User: The target is dTDP-6-deoxy-3,4-keto-hexulose isomerase from Arenibacter, and the binder is a nanobody. Both chains are numbered straight along the sequence shown.
Target sequence: MKGAFTIEGSSFVDQRGEIKFFNSFDMSKVVRFYEITPSSTDIIRAWQGHSFEKKWFYCHSGSFVINIVNITDHNSPATEVGPKRFELNADNPFILEVPGGNATGFKASLPHSKLMVFSNFTLEESAKDDIRFPIETWKATW
Starting nanobody, the first template: DVQLQESGGGLVQAGGSLRLSCAASGSITSFRQVGWWRQAPGKEREFVARINRGGVIYLADSVKGRFTISIDSAENTLALQMNRLKPEDTAVYYCFAADDIYYWGQGTQVTVSS

Structure prediction before any mutation:
């Protein structure tokens, strides 16, 4: 299955402040978004999988570690495949695109961090595509 | 804090049936995924069956056609109907519920004698 990749952002700063922008982010398929603010930096949320749903992650405040792993089999996934680790930071903005067939886990690295998540699936479609795996399924660095 | 409690395990002859039940302290239908894993002695825990919030059911190949998973919303219980049991189905069966993390029951022993 295809892996995750980054969409680089840029910024423009003048006397009025800063604009961060992501002109390479093709939003034509996005139909839903939400924001996550973890209550602490101790909370690891893993593993959330999708067969077909694509998601985009943007840290607009603070910092997150996101680990992504390819799901080889929904019922008996290969556990020897290591996750790919990404650090998302508001000071170095990019969007992390995660296609279907991957499991994700994340943890805030700073208090009050905010993660925006975009999806190409409605809530109803996403609910039918949702697969959860125990945290111990893949060893990751958080 | 999520509490899960399995029941219905026991000793059964090969070819027989058992029905496992799992009671939850919170609403079963509010979790993103609920289901069953099992662990035989000396083996790693293995997936058995699950239902996601959209109502999609997944069964392990080894139990497909023999096991049925269901939710009773009125009783707030998750069930696993196990038919045509084989000695290799002998294991501790664990109920689980998952949102961002997995919650596990304590397990119930199922022993299938030949």
């Amino acid at each position: 299955m295809k892996g995750a990749f980054t969409i680089e952002g840029s910024s423009f700063v003048d006397q009025r402040g800063e604009i961060k922008f992501f002109n390479s982010f093709d939003m034509s398929k996005v139909v839903r978004f939400y924001e996550i603010t973890p209550s602490s930096t101790d909370i690891i949320r893993a593993w959330q999988g999708h067969s077909f749903e694509k998601k985009w992650f943007y840290c607009h405040s603070g910092s997150f570690v996101i680990n992504i792993v390819n799901i080889t089999d929904h019922n008996s996934p290969a556990t020897e495949v290591g996750p790919k680790r990404f650090e998302l930071n508001a000071d170095n903005p990019f969007i992390l695109e995660v296609p279907g067939g991957n499991a994700t886990g994340f943890k805030a690295s700073l208090p009050h961090s905010k993660l925006m998540v975009f999806s190409n699936f409605t809530l109803e479609e996403s609910a039918k595509d949702d697969i959860r795996f125990p945290i111990e399924t893949w060893k990751a660095t958080w | 804090d999520v509490q899960l409690q399995e029941s219905g395990g026991g000793l059964v002859q090969a070819g027989g049936s058992l029905r496992l039940s799992c009671a939850a302290s919170g609403s079963i239908t509010s979790f993103r995924q609920v289901g069953w894993w099992r662990q035989a002695p000396g083996k790693e825990r293995e997936f058995v069956a699950r239902i996601n919030r959209g109502g999609v059911i997944y069964l392990a190949d080894s139990v497909k056609g023999r096991f049925t998973i269901s939710i009773d919303s009125a009783e707030n219980t998750l069930a696993l109907q196990m038919n045509r049991l084989k000695p290799e189905d002998t294991a501790v069966y664990y109920c689980f519920a998952a949102d961002d993390i997995y919650y596990w029951g304590q397990g119930t022993q199922v022993t299938v004698s030949s």
The structures and binding outcomes here are all computed; no laboratory affinity measurement supports them. The first candidate carries G54->M + D100->R. G54 is in CDR2 and D100 in CDR3. How does it fare?

Advisor: Predicted binding is much weaker, so the template stays as it is. In the template's model, the backbone of G54 hydrogen-bonds with the backbone of the target's A127. D100 forms salt bridges with the target's R45 and R132, packs on R45, and shares a backbone-backbone hydrogen bond with A46. The candidate gives no reliable placement on the target, so its new contacts can't be read. Arginine at 100 would set positive charge against positive charge, which probably hurts, but the two mutations are not separated here.

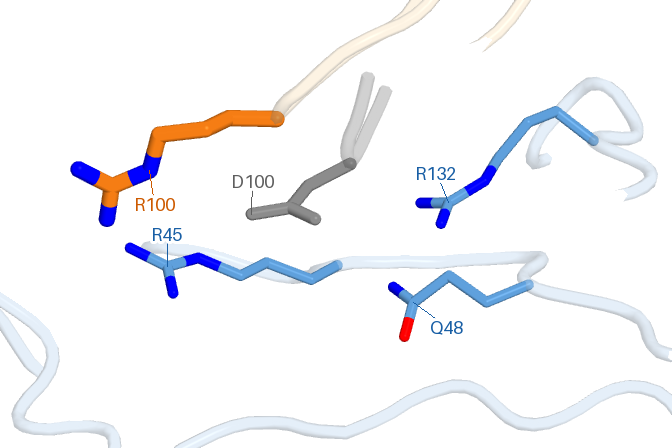
D100->R laid onto the earlier design's pose, with the old side chain in gray, the new one in orange and target residues R45, Q48 and R132 in blue. Throughout, dashed lines are the polar contacts of just the one model drawn; a bond that most other predictions lack is treated as absent in the text.

User: Now Y102->F alone, in CDR3. The ring stays and the hydroxyl goes. What does that do?

Advisor: It is predicted to diminish binding, and the mutation is not kept. Y102 packs on the target's R132, F133 and P134, and its side chain hydrogen-bonds to the backbone of R132. F102 keeps all three packing contacts but loses the hydrogen bond. The likely reason is that loss of polarity: the ring still covers the same surface, with nothing replacing the bond.

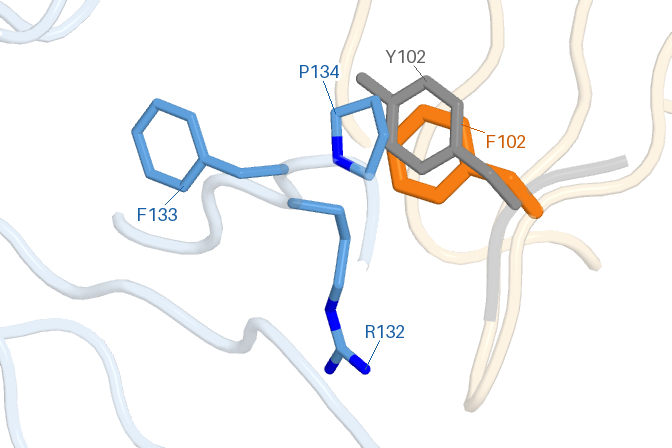
Y102->F beside target residues R132, F133 and P134.

User: What about R32->Y in CDR1, which swaps a charged side chain for an aromatic one?

Advisor: Predicted binding is about the same, and the template is left unchanged. R32 makes a salt bridge with the target's D130 and packs on R132, whose like charge is close by. Y32 still packs on R132 but has no salt bridge. Perhaps losing the attraction to D130 is offset by losing the repulsion from R132. Either way, the salt bridge looks dispensable in this model.

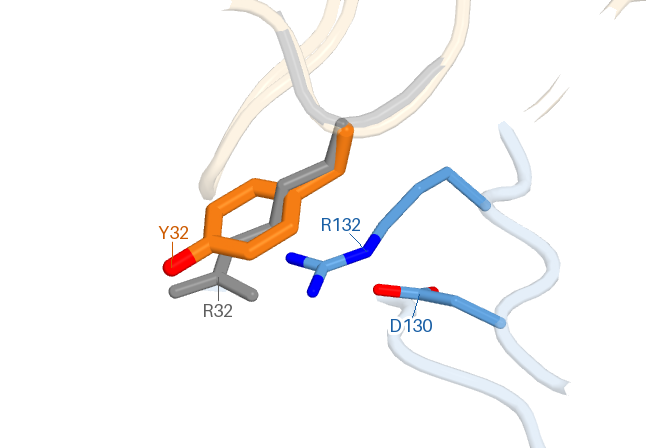
R32->Y beside target residues D130 and R132.

User: Take R32->Y + V56->S, then. V56 sits in CDR2. Does the pair change anything?

Advisor: Yes, the modelled interface deteriorates badly, and neither mutation is adopted. V56 packs on the target's K128, while S56 hardly reaches it. Y32 behaves as it did alone, packing on R132 without the salt bridge. Elsewhere, W37 no longer packs on P134, and the side chains of R50 and N52 lose hydrogen bonds to the backbones of H74 and K128. There are gains too: Q33 and Y58 hydrogen-bond to the backbones of D130 and K128, and R50 packs on I131. Since R32->Y alone is neutral, the drop appears to come with V56->S, at least in that background. Serine is smaller and more polar, so it probably covers K128 less well.

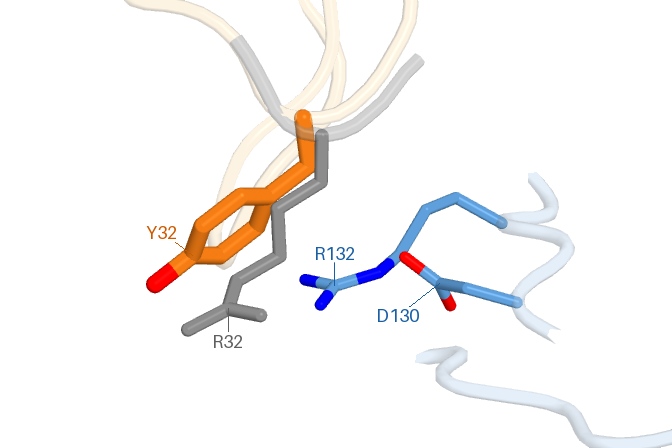
R32->Y, from the candidate that also carries V56->S, beside target residues D130 and R132.

User: Next, Q33->D + Y102->R, one mutation in CDR1 and one in CDR3. Is the candidate better or worse than the template?

Advisor: It is far inferior by the score, and the template stands. Q33 packs on the target's I131 and R132, and its side chain hydrogen-bonds to the backbone of R132. Y102 covers R132, F133 and P134. With both replaced, the model finds no dependable binding position. Arginine at 102 would bring positive charge towards R132, a plausible source of trouble, but the effect of aspartate at 33 can't be told apart from it.

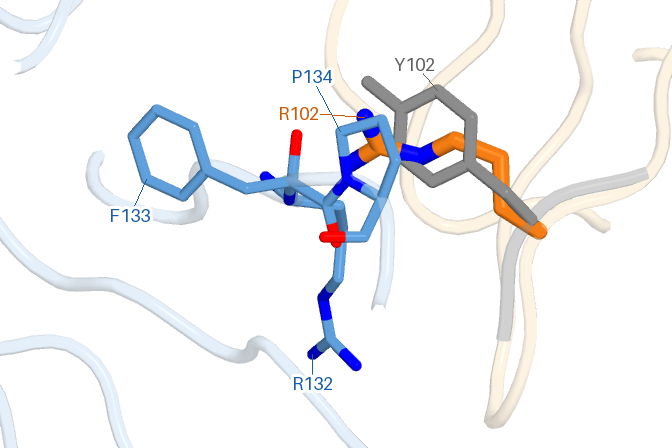
Y102->R laid onto the earlier design's pose, beside target residues R132, F133 and P134.

User: Consider R32->Y + Q33->K, two neighbours in CDR1. What is the prediction?

Advisor: The candidate is predicted to bind much more weakly, so neither mutation goes forward. Its placement on the target is uncertain, which leaves the new contacts unknown. What is at stake is Q33's packing on I131 and R132 and its hydrogen bond to the R132 backbone. Because R32->Y is neutral by itself, suspicion falls on Q33->K in that setting. Lysine would add positive charge next to the target's R132, where glutamine is neutral.

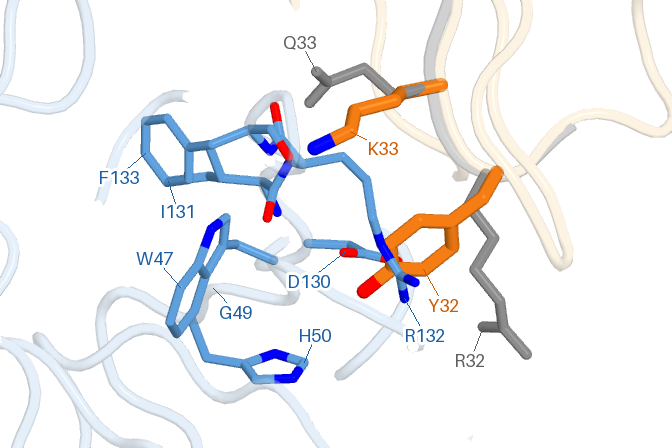
R32->Y + Q33->K laid onto the earlier design's pose, beside target residues W47, G49, H50, D130, I131, R132 and F133.

User: Here is G54->R as a single mutation in CDR2. How does the template compare with it?

Advisor: The template is far superior by the score and remains in place. This time position 54 is tested alone. G54 meets the target through a backbone-backbone hydrogen bond with A127, and with arginine there the model no longer yields a trustworthy complex. Glycine has no side chain, so the probable problem is bulk where the two backbones come close.

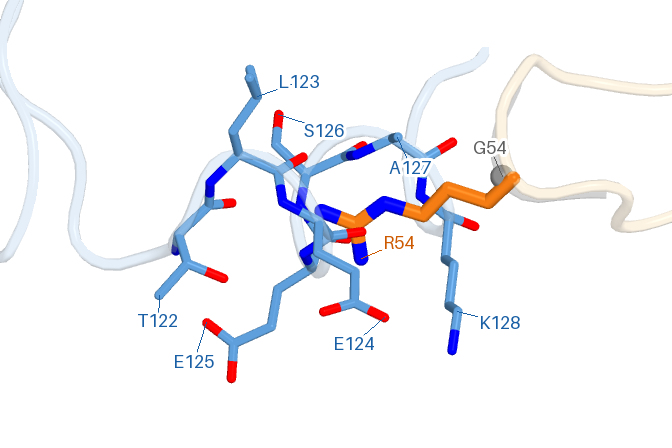
G54->R laid onto the earlier design's pose, beside target residues T122, L123, E124, E125, S126, A127 and K128.

User: Try Q33->D + A98->D, which puts an acid in CDR1 and another in CDR3, both near R132. Does that help?

Advisor: No, predicted binding falls sharply, and the template keeps Q33 and A98. In the template, A98 packs on R132, while Q33 packs on I131 and R132 and hydrogen-bonds to the R132 backbone. The candidate has no reliable pose to set against that. Opposite charge near R132 is evidently not enough to rescue this pair. One inference is that two charged groups suit a closely packed patch poorly, though either mutation could be the main cause.

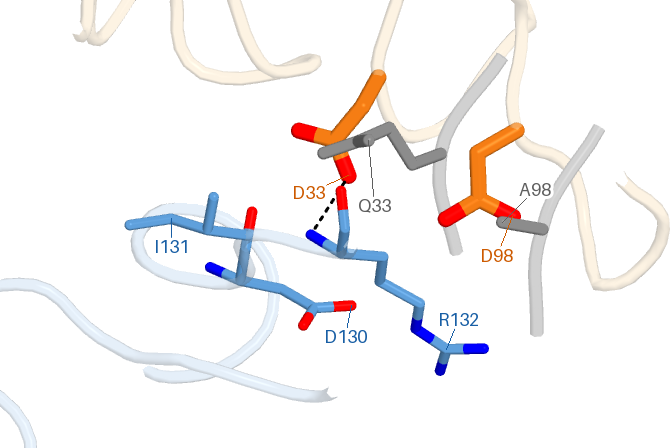
Q33->D + A98->D beside target residues D130, I131 and R132.

User: And N52->T + I101->F? N52 is in CDR2 and I101 in CDR3.

Advisor: Predicted binding is much weaker again, and both mutations are dropped. N52 is a busy residue: its side chain hydrogen-bonds to the backbones of the target's A127, K128 and D130, and it packs on K128. I101 only grazes I44. The candidate's pose is too uncertain to show what replaces these contacts. Threonine lacks asparagine's amide group, so it may not sustain the same hydrogen bonds, but the share due to I101->F is unknown.

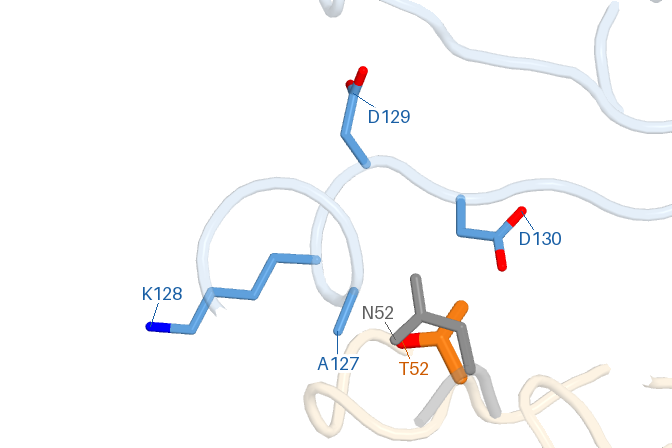
N52->T beside target residues A127, K128, D129 and D130.

User: What happens with G54->Y + Y102->E, in CDR2 and CDR3?

Advisor: The modelled interface deteriorates severely, and the template does not change. G54's backbone bond with A127 and Y102's contacts with R132, F133 and P134 are both put at risk, and no confident arrangement emerges. Tyrosine at 54 adds bulk where arginine alone already does great harm, so it is a reasonable suspect. Glutamate at 102 also removes an aromatic ring, and its own effect can't be isolated.

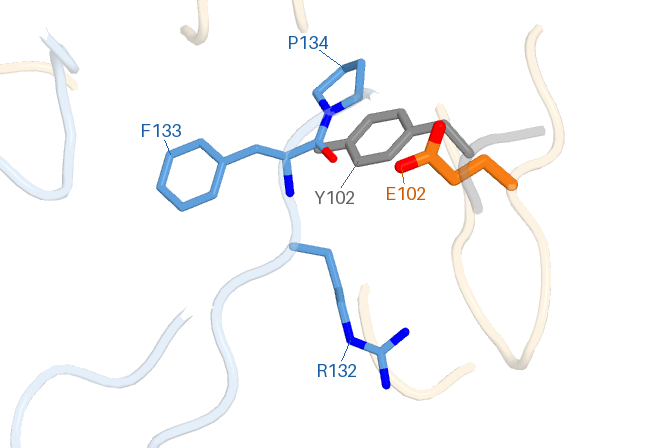
Y102->E beside target residues R132, F133 and P134.

User: Turn to Y58->S + L59->I, side by side in CDR2. What do they do?

Advisor: Together they are predicted to boost binding, and both enter the template. Y58 has only slight contact with the target's H74, N75, K128 and I131; S58 just touches N75. L59 hydrogen-bonds to N75 through its backbone, while I59 keeps only light contact there. The one clear gain is R50 packing on I131. These contacts don't fully explain the improvement, and neither mutation can claim it alone.

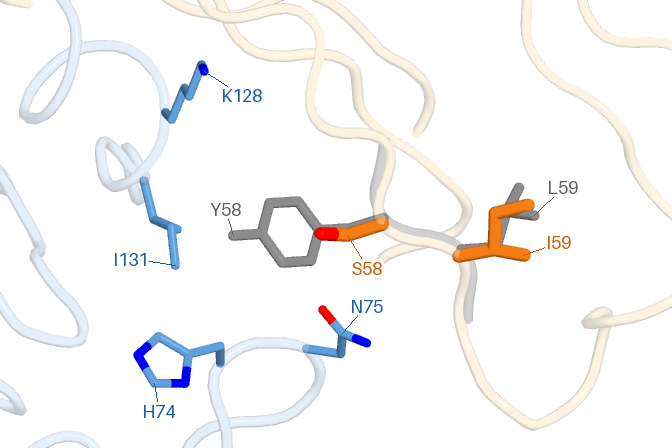
Y58->S + L59->I beside target residues H74, N75, K128 and I131.

User: With S58 and I59 in the template, consider Y102->G in CDR3. What is the effect of removing that whole side chain?

Advisor: Predicted binding is stronger, and G102 joins the template. Y102's packing on R132, F133 and P134 disappears along with its hydrogen bond, and G102 has no lasting contact of its own. R32 loses its salt bridge with D130, Q33 its packing on I131, and N52 its packing on K128. In return, F96 packs on P134 and W104 hydrogen-bonds to E136. A plausible reading is that removing the bulky side chain makes room for these neighbours. It also means the lost hydrogen bond cannot by itself account for the weaker Y102->F candidate, which kept the ring in place.

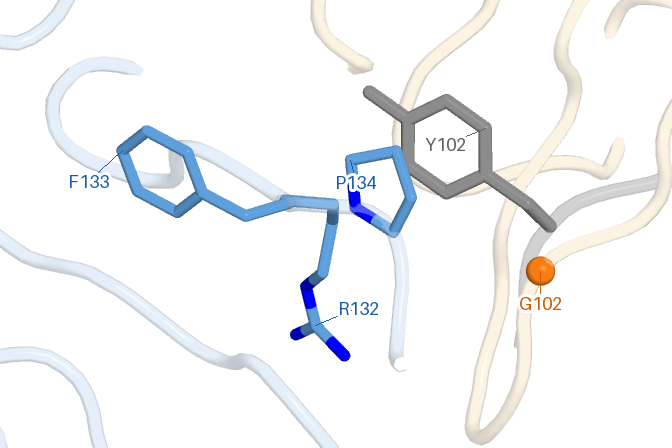
Y102->G beside target residues R132, F133 and P134.

User: Now I59->V + I101->Y, one in CDR2 and one in CDR3. Better or worse than the new template?

Advisor: Worse: the pair is predicted to bind more weakly, and I59 and I101 stay. V59 touches N75 as lightly as I59 did. Y101 packs on the target's I43, where I101 only brushed I44 and R45, and R32 regains its salt bridge with D130. On paper the contacts look slightly richer, so they don't explain the decline.

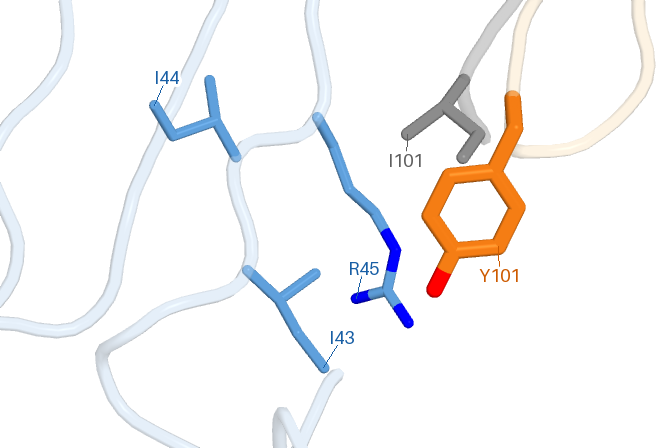
I101->Y beside target residues I43, I44 and R45.

User: How about N52->D + D99->R, in CDR2 and CDR3?

Advisor: It is far inferior by the score, so the template is retained. N52's side chain hydrogen-bonds to the backbones of A127, K128 and D130, while D99 reaches R132 through a backbone hydrogen bond. The candidate has no settled pose. Charge is the likely difficulty, with an acid placed near the target's D130 and a base near its R132, but the pair doesn't show which matters more.

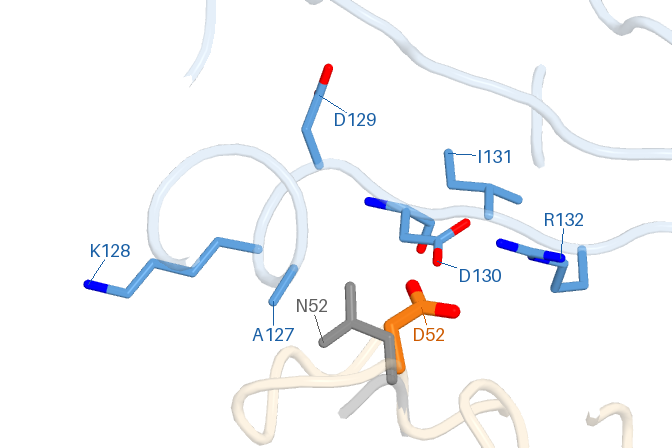
N52->D laid onto the earlier design's pose, beside target residues A127, K128, D129, D130, I131 and R132.

User: And R32->Q + A98->E, in CDR1 and CDR3?

Advisor: Binding is predicted to be much weaker, and neither mutation is carried on. In the current template, R32 packs on R132 despite the like charge, and A98 packs there too. The new contacts are unknown because the model can't place the candidate with confidence. Glutamate is far larger than alanine, so crowding at 98 is a fair guess, though R32->Q may contribute.

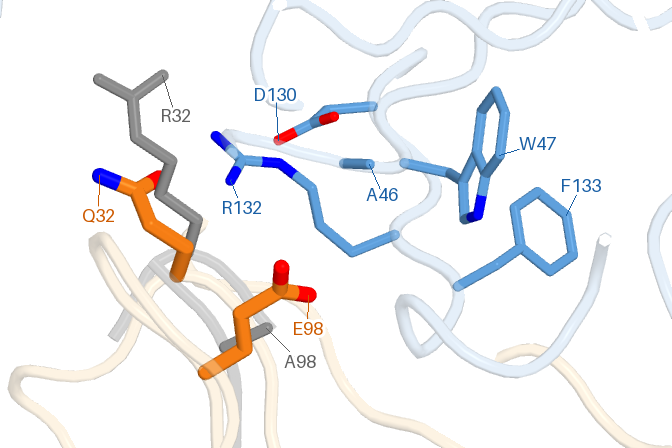
R32->Q + A98->E beside target residues A46, W47, D130, R132 and F133.

User: What about V56->Y + A98->S? One enlarges a CDR2 side chain, and the other is a small change in CDR3.

Advisor: The candidate is predicted to bind far more weakly, and the template holds. Y56 packs on A127 as well as K128, and S98 still packs on R132, so the direct contacts survive. The losses are nearby: N52's hydrogen bond to the K128 backbone and G54's backbone bond with A127. The larger ring at 56 may disturb that close approach, but A98->S was changed at the same time.

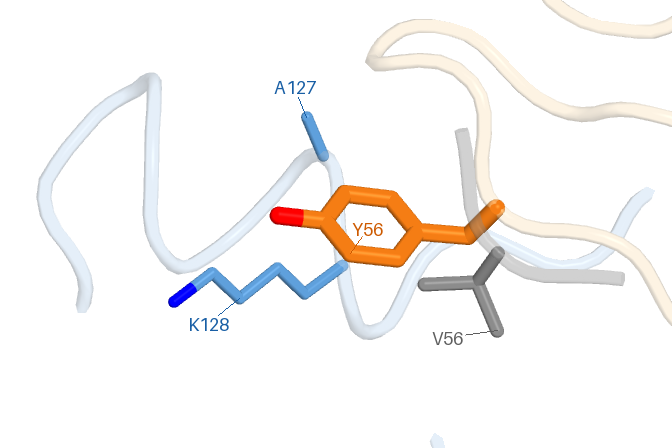
V56->Y beside target residues A127 and K128.

User: Consider S58->G + F96->W, in CDR2 and CDR3. What does the model say?

Advisor: The modelled interface improves, and both mutations are accepted. S58 barely touched N75, and G58 makes no steady contact. F96 packs on P134, whereas W96 covers R132, F133 and P134, the same three residues Y102 once covered. R32 regains its salt bridge with D130, and I59 gains a backbone hydrogen bond to N75. Tryptophan's larger aromatic surface probably helps, though the pair doesn't isolate it from G58.

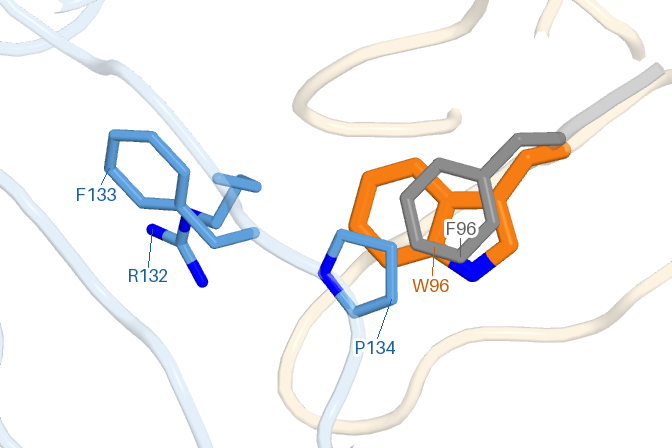
F96->W beside target residues R132, F133 and P134.

User: Which design is the overall best, and how does it compare with the start?

Advisor: It is this last template, which carries Y58->G, L59->I, F96->W and Y102->G. Its predicted binding is far stronger than that of the starting nanobody, and its modelled interface is confident.
Final sequence: DVQLQESGGGLVQAGGSLRLSCAASGSITSFRQVGWWRQAPGKEREFVARINRGGVIGIADSVKGRFTISIDSAENTLALQMNRLKPEDTAVYYCWAADDIGYWGQGTQVTVSS

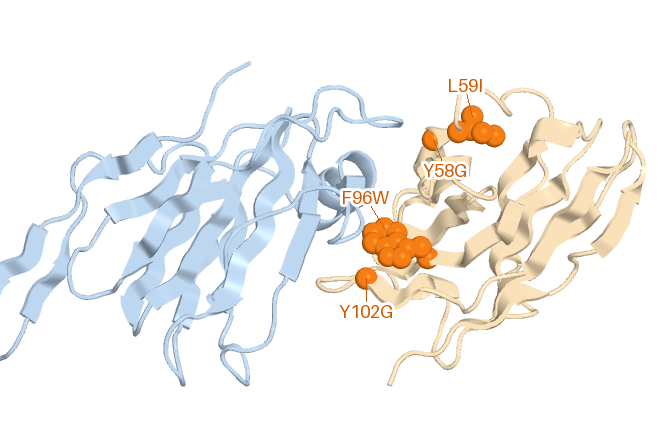
The whole final complex, with the target in pale blue, the binder in pale orange and the side chains that differ from the start as orange spheres.

User: So what does this target want from a binder?

Advisor: The predictions favor a close CDR2 contact with the target's A127 and K128, joined to a CDR1 and CDR3 surface over R132 to P134. Position 54 should stay glycine: arginine alone is very damaging, and methionine and tyrosine fail in pairs. Position 52 favors asparagine, whose neutral side chain can hydrogen-bond to the target's backbone; threonine and aspartate both do badly, though never tested alone. Position 56 suits a mid-sized hydrophobic side chain, since serine and tyrosine both accompany large losses.

Near R132, glutamine at 33 and alanine at 98 are the safest choices. Every replacement tried there comes with a steep drop, but always alongside another mutation. D100 suits the basic R45, and reversing its charge is a poor bet, though that was tried only with G54->M. Position 32 is more forgiving, as tyrosine alone matches arginine.

Over R132, F133 and P134, the best prediction has a large aromatic at 96 and glycine at 102. The glycine is supported by its own test, the tryptophan only together with G58. Small residues at 58 appear in two improved candidates, again never alone.

What to avoid is bulk at 54, added positive charge facing R45 or R132, and the assumption that an acid near R132 must help. Nor is a longer list of contacts a guarantee: Y102->G gives up several and is still predicted to bind more tightly.